The target is a GIY-YIG domain-containing protein from Chloroflexota.

Target sequence: MSACYCYLLECADGTYYTGWTTDPQRRARQHNAGRGARYTRTRLPVRLAYIEPQPDRATAMRRERQIKRLSHAQKQALCASFVNLSEE

Starting minibinder sequence: SEEAERLRDKMYELAIPLAILADNPSSTVEDKLAQIEKIEDFLAEIVPPSLAEEMISLLKAYAETGNEDFDDRFQNLKDYVEEDLYEKYQ

This is the structural model for those sequences.
């Protein structure tokens, strides 16, 4: 079983794209190459700003739906928490 | 809109059981195809036929192969369906 992740991309206009994937780095490269969502293609470049591991596809899809409903400020807060963990 | 969000949520509710089947090594192609038929019935009511056909073709290929390359392709197509719904049901 491949690991699953929810993620946020920060787009060039400061907005966020929410998705799930088995490989966040590969997916971010796909988006930047114009092979992702239409939303991101008009807002390139994007950067991978938040990653959240999930145990399986179903759980990742449920969490993706929850994250999509968050406000911009709430998504910013998720991204801020991720940077703090990465900086150790 | 509330209607576009309700339809998106319904799409998730139908797609999640397929993801569970896909992650279960004991599931059969027949199990997956039965769930895909429910998704087809739903899409036929809410998106253009060409978009529905593309989504269903991709899901059937996924059910038969189980290749994780289809996860990214499914996400692209799911994004198109969501964008169409939000345009239609603002």
């Amino acid at each position: 079983m491949s690991a699953c992740y929810c993620y946020l991309l920060e787009c060039a206009d400061g907005t966020y794209y929410t998705g799930w994937t088995t490989d966040p780095q590969r997916r971010a490269r796909q988006h930047n190459a114009g092979r992702g969502a239409r939303y991101t293609r008009t807002r390139l470049p994007v950067r991978l700003a938040y990653i959240e591991p999930q145990p399986d596809r179903a759980t990742a899809m449920r969490r993706e739906r929850q994250i999509k409903r968050l406000s911009h400020a709430q998504k910013q807060a998720l991204c801020a928490s991720f940077v703090n963990l990465s900086e150790e | 809109s509330e209607e576009a969000e309700r339809l998106r949520d319904k799409m998730y509710e139908l797609a999640i059981p397929l993801a569970i089947l896909a992650d279960n090594p004991s599931s059969t192609v027949e199990d997956k195809l039965a769930q895909i038929e429910k998704i087809e019935d739903f899409l036929a009511e809410i998106v253009p036929p060409s978009l529905a056909e593309e989504m269903i073709s991709l899901l059937k290929a996924y059910a038969e192969t189980g290749n994780e390359d289809f996860d990214d392709r499914f996400q692209n197509l799911k994004d198109y369906v969501e964008e169409d719904l939000y345009e239609k049901y603002q």

Every structure and binding outcome here is a computed prediction, with no affinity measurement behind it.

What does D23P do in the binder's first helix?

Result: The variant is a poorer predicted binder than the start. Binder Asp23 forms a salt bridge with target Arg57 and hydrogen bonds to its backbone, while proline only rests against it. Those lost bonds probably outweigh any relief from the like charge of target Asp56, and proline may also strain the helix.

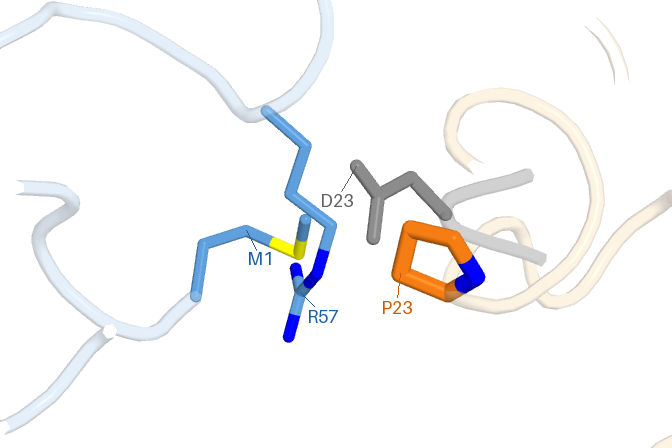
D23P beside target Met1 and Arg57, with the old side chain in gray (overlaid on the new pose), the new one in orange and target residues in blue. Only one of the repeated predictions is pictured each time, with dashes for its possible hydrogen bonds; the text goes by what most predictions agree on, which may be fewer bonds.

How does N76D fare in the binder's fourth helix?

Result: Predicted affinity is about the same, so Asn76 stays. It hydrogen bonds to target Arg27 and the Arg35 backbone and touches Gly36. Aspartate trades these contacts for a salt bridge with Arg27, and binder Asp79 and Glu83 gain polar contacts, apparently an even exchange.

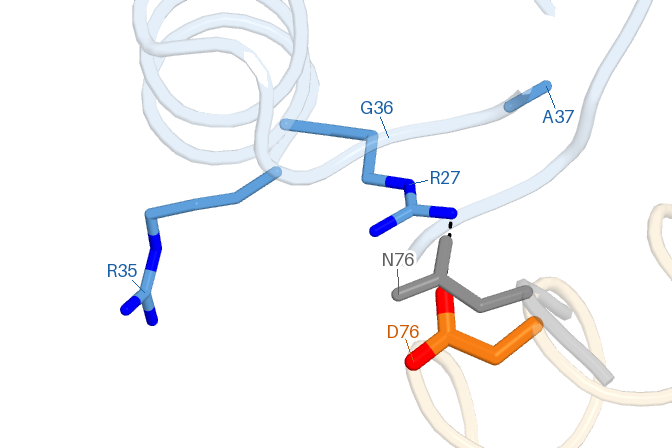
N76D with target Arg27, Arg35, Gly36 and Ala37.

What about two serines, I16S and N76S?

Result: The pair is computed to be unfavorable and is dropped. Binder Ile16 normally lies against target Ala58, Met61 and Arg62, while Asn76 reaches the target's Arg35 loop. Serine may be too small for either job, but the variant cannot be placed reliably on the target, and neither edit can be singled out.

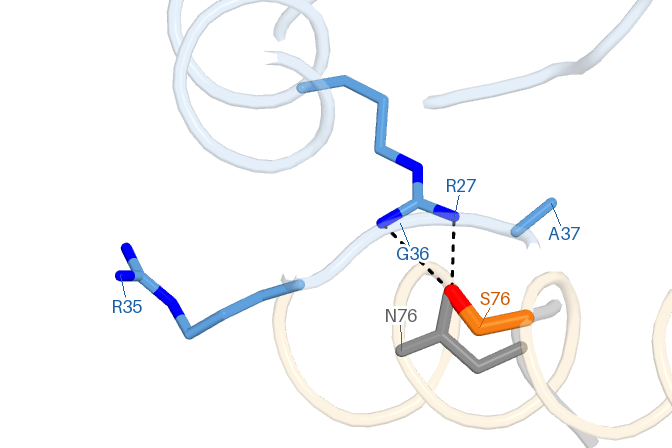
N76S near target Arg27, Arg35, Gly36 and Ala37.

Does lengthening a fourth-helix acid with D72E matter?

Result: Predicted binding hardly moves, and the start remains the best design so far. Glutamate keeps the salt bridge to target Arg26, which may be why losing the Gln30 hydrogen bond and the Arg27 contact is tolerated.

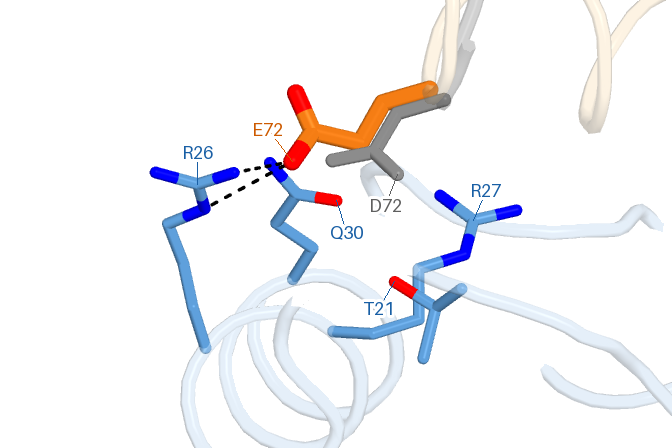
D72E among target Arg26, Arg27 and Gln30.

What happens when R8E and D71F come together?

Result: Predicted affinity is far higher, and both edits carry forward. In the first helix, binder Arg8 sits near the like charge of target Arg69, whereas Glu8 forms salt bridges with Arg65 and Lys68. In the fourth, Phe71 gives up aspartate's salt bridge to target Arg57 and sets an aromatic ring against Trp20.

Removing repulsion and giving tryptophan a nonpolar partner could both help, though their shares cannot be separated. The gain comes despite losses elsewhere, including the bridge from binder Lys78 to target Glu64.

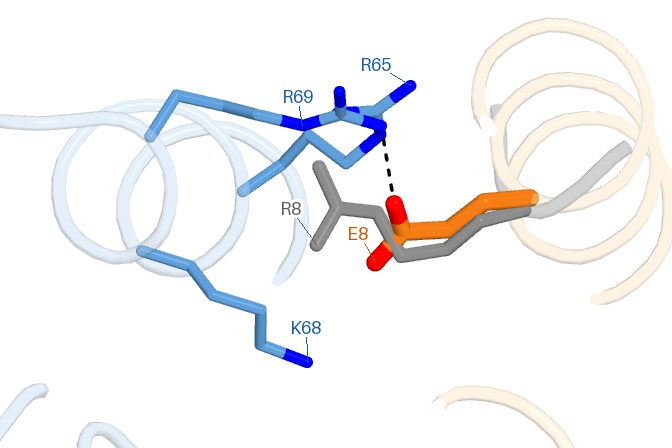
R8E with target Arg65, Lys68 and Arg69.

On this background, what do D9E and D72E do?

Result: They are computed to be roughly neutral, and neither is kept. Binder Asp9 has a salt bridge to target Arg65, which Glu9 only grazes. Glu72 preserves the bonds to target Arg26 and Gln30, so either acid seems to serve there.

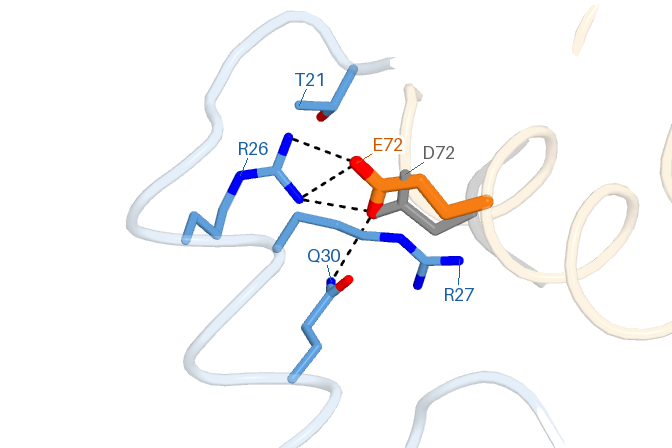
D72E facing target Arg26, Arg27 and Gln30.

How about A19W together with Y86E?

Result: Predicted affinity stays level, so both are set aside. Binder Ala19 touches target Arg57, and tryptophan also reaches Trp20 and Met61. Polar contacts lost at binder positions 8, 75 and 76 may offset that extra packing. Position 86 makes no lasting target contact with either side chain.

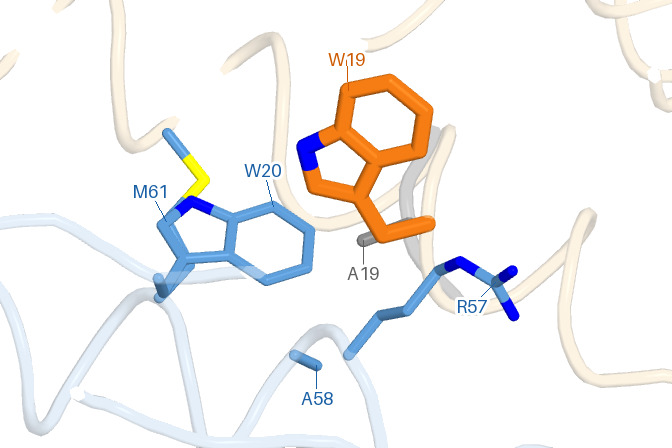
A19W among target Trp20, Arg57, Ala58 and Met61.

What does E8I do in the first helix?

Result: This variant is a better predicted binder and becomes the best design so far. Ile8 loses the salt bridges to target Arg65 and Lys68 but still lies against Arg65, which now pairs with binder Glu5. A plausible reading is that isoleucine suits the arginine's hydrocarbon stem while a neighbor satisfies its charge.

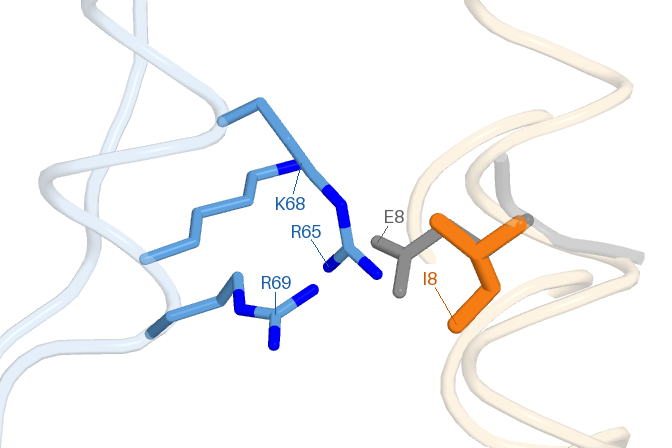
E8I beside target Arg65, Lys68 and Arg69.

And E68S, in the fourth helix?

Result: There is no clear change in predicted binding, and Glu68 stays. By now it forms a salt bridge with target Arg57, whereas serine merely brushes Arg26. The bridge looks dispensable, perhaps because binder Asp23 also pairs with Arg57.

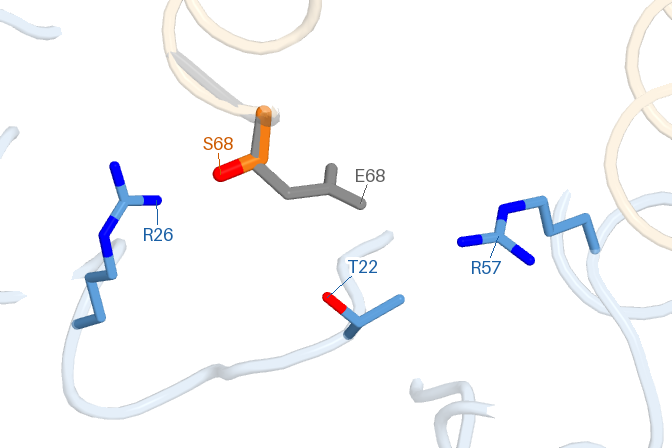
E68S with target Thr22, Arg26 and Arg57.

Farther along that helix, what comes of E83I?

Result: The variant is a comparable predicted binder and is not adopted. A salt bridge to target Arg38 gives way to nonpolar contact with Tyr39, and the two may be of similar value.

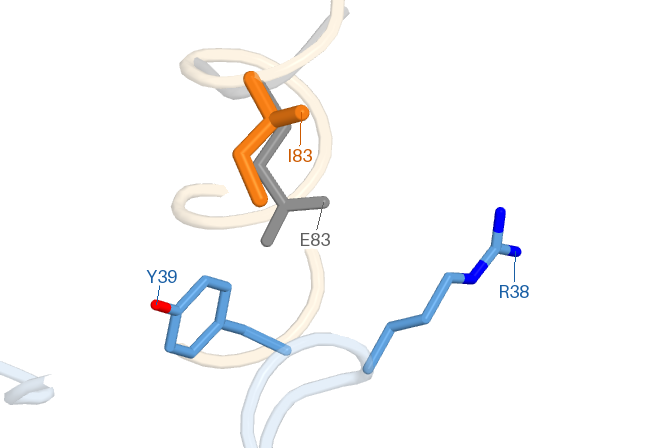
E83I next to target Arg38 and Tyr39.

What if Y80N replaces a fourth-helix ring with a small amide?

Result: The edit is computed to be favorable and joins the best design so far. Binder Tyr80 simply leans on target Arg38. Asn80 keeps that contact and adds hydrogen bonds involving both residues' backbones, while binder Asp84 gains a salt bridge to Arg38. The smaller polar side chain probably lets this target loop settle against the helix.

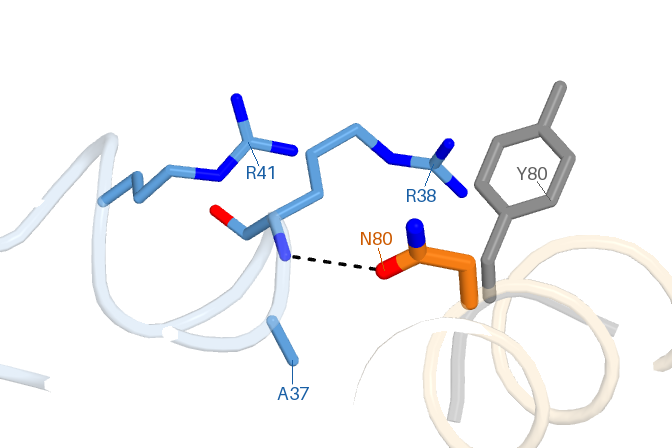
Y80N with target Ala37, Arg38 and Arg41.

How does removing a hydroxyl with Y12F play out?

Result: Predicted affinity is essentially unchanged, and Tyr12 remains. Phenylalanine loses the hydrogen bonds to target Glu64 and Lys68, but still covers Met61 and Arg65 and adds Arg62. The ring seems to matter more than its hydroxyl.

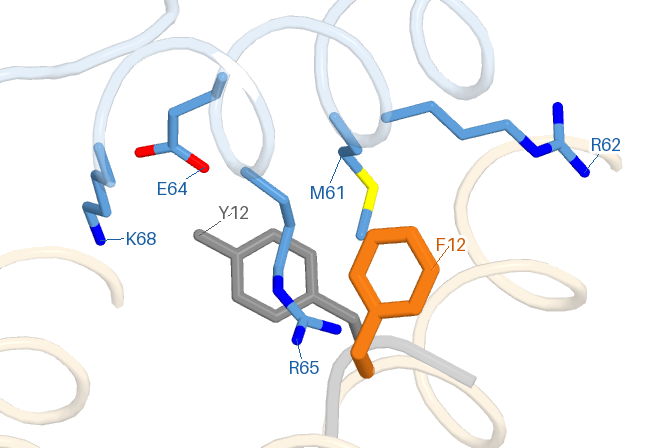
Y12F among target Met61, Arg62, Glu64, Arg65 and Lys68.

What is the effect of Q75T in the fourth helix?

Result: The edit is neutral in the prediction and is left out. Binder Gln75 hydrogen bonds to the backbone of target Trp20, while the shorter threonine scarcely reaches Tyr17 and Arg27. That bond appears to contribute little.

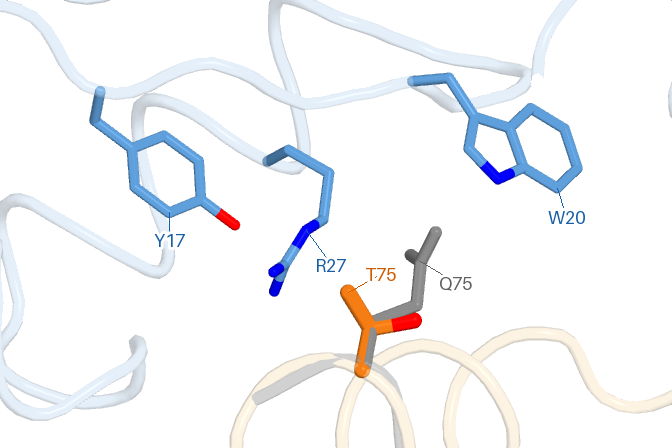
Q75T near target Tyr17, Trp20 and Arg27.

Next door, what does N76W do?

Result: Predicted affinity is lower, so Asn76 is retained. Its amide hydrogen bonds to target Arg27 and the backbones of Arg35 and Ala37. Tryptophan spreads over Arg35 through Arg38 and onto Arg41 but makes none of those bonds, and binder Asp72 and Gln75 lose contacts too. Bulk seems a poor substitute for a polar fit here.

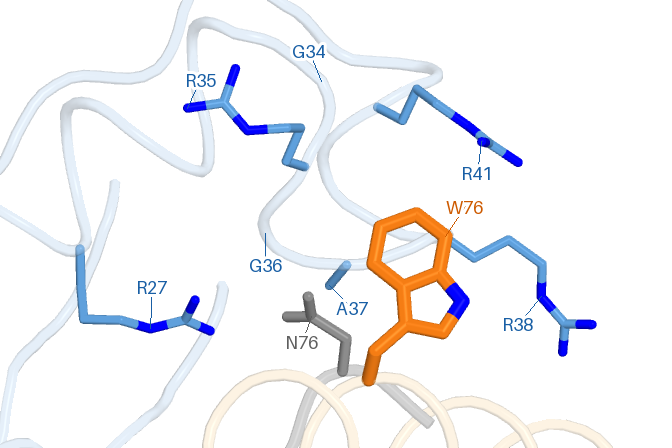
N76W with target Arg27, Gly34 through Arg38, and Arg41.

How do K78W and N80D fare as a pair?

Result: Predicted binding is much the same, and neither carries forward. Trp78 removes a positive charge near target Lys68 but finds no steady partner. Asp80 reproduces asparagine's contacts with target Arg38, suggesting that either small polar residue fits.

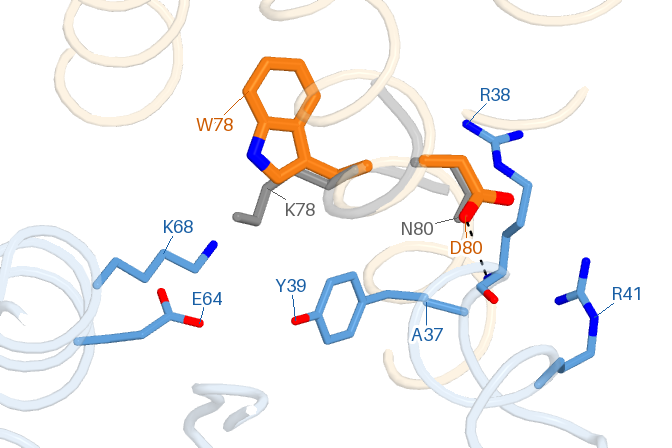
N80D and K78W with target residues including Arg38, Glu64 and Lys68.

What happens when D72Q and D79F remove two acids?

Result: The variant is about as good a predicted binder, so the acids stay. Gln72 replaces the salt bridge to target Arg26 with a hydrogen bond. Phe79 loses the hydrogen bond to target Tyr17 and the bridge to Lys68, but nestles against both, plus Ala37 and Tyr39. That packing, and escaping the like charge of target Glu64, may compensate.

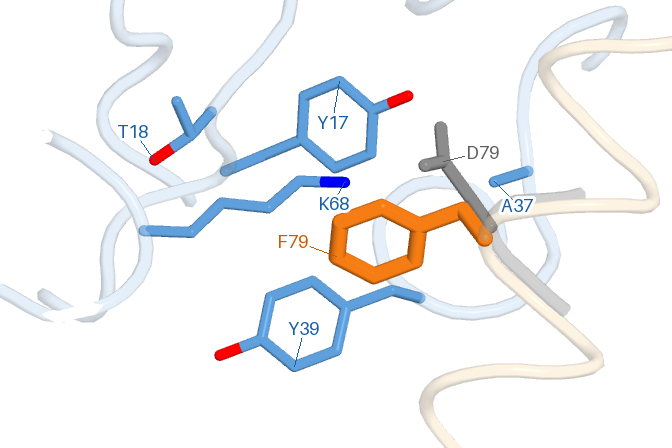
D79F among target Tyr17, Ala37, Tyr39 and Lys68.

Back in the first helix, what about I8V with A19S?

Result: Computed affinity holds steady, and the pair is not kept. Valine touches target Arg65 as isoleucine does, and serine touches Arg57 as alanine does, consistent with the similar outcome.

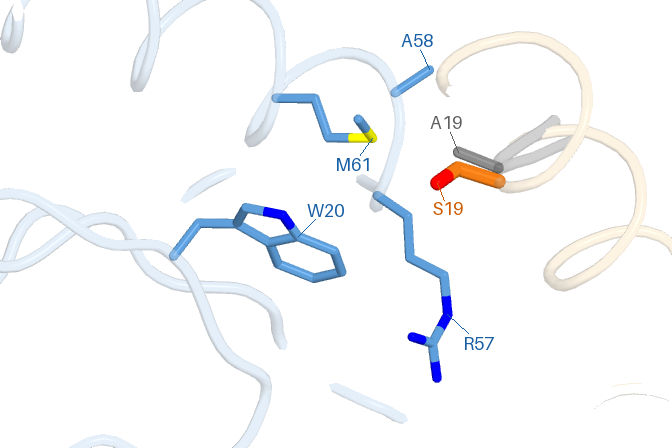
A19S beside target Trp20, Arg57, Ala58 and Met61.

Does shortening an amide with Q75N change anything?

Result: Predicted binding is little affected, and Gln75 stays. Asparagine only skims target Trp20 and loses the hydrogen bond to its backbone. As with threonine, that bond looks optional.

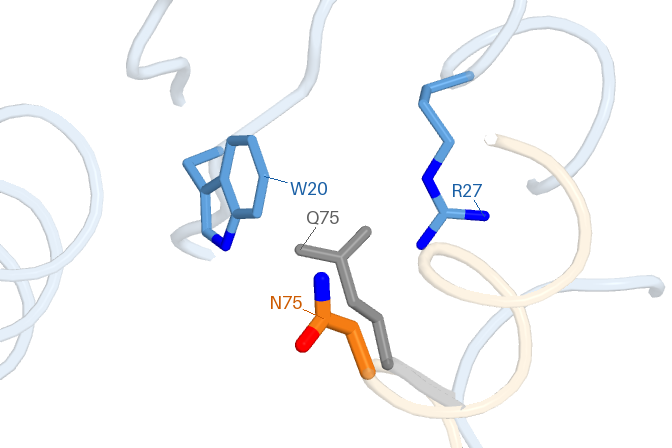
Q75N with target Trp20 and Arg27.

The best design overall carries R8I, D71F and Y80N. It is a far better predicted binder than the start, and its interface is modelled with confidence.

Final sequence: SEEAERLIDKMYELAIPLAILADNPSSTVEDKLAQIEKIEDFLAEIVPPSLAEEMISLLKAYAETGNEDFFDRFQNLKDNVEEDLYEKYQ

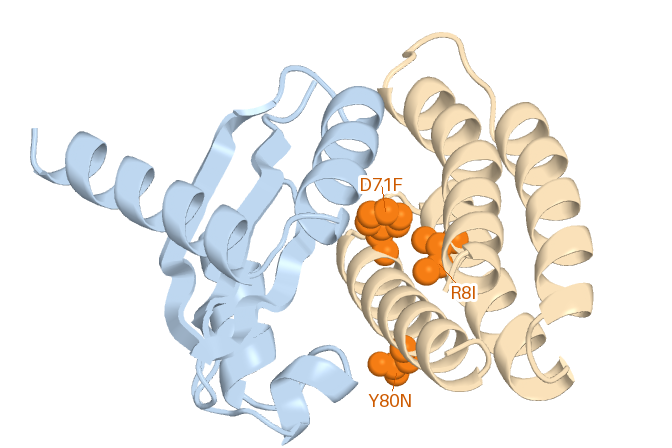
The final complex, with the target in pale blue, the binder in pale orange and the side chains that differ from the start as orange spheres.

The predictions favor a binder that meets this arginine-rich surface with two helices, combining nonpolar packing with acids and small polar groups. On the first helix, that means a branched nonpolar residue at position 8 against target Arg65, an aromatic ring at 12 and Ile16 over target Met61, and Asp23 bonded to target Arg57.

On the fourth helix, they favor Phe71 against target Trp20, although that position, like 16, is only changed alongside another. Position 72 takes an acid or amide facing target Arg26. Positions 76 and 80 suit asparagine or aspartate, which bond to target Arg27 and the loop from Arg35 to Arg38. Binder positions 19, 68, 75, 79 and 83 are more forgiving.

The choices to avoid are proline at 23, tryptophan at 76, tyrosine at 80, serines at 16 and 76 together, and probably a positive charge at 8. Extra salt bridges or broader contact do not by themselves raise predicted affinity.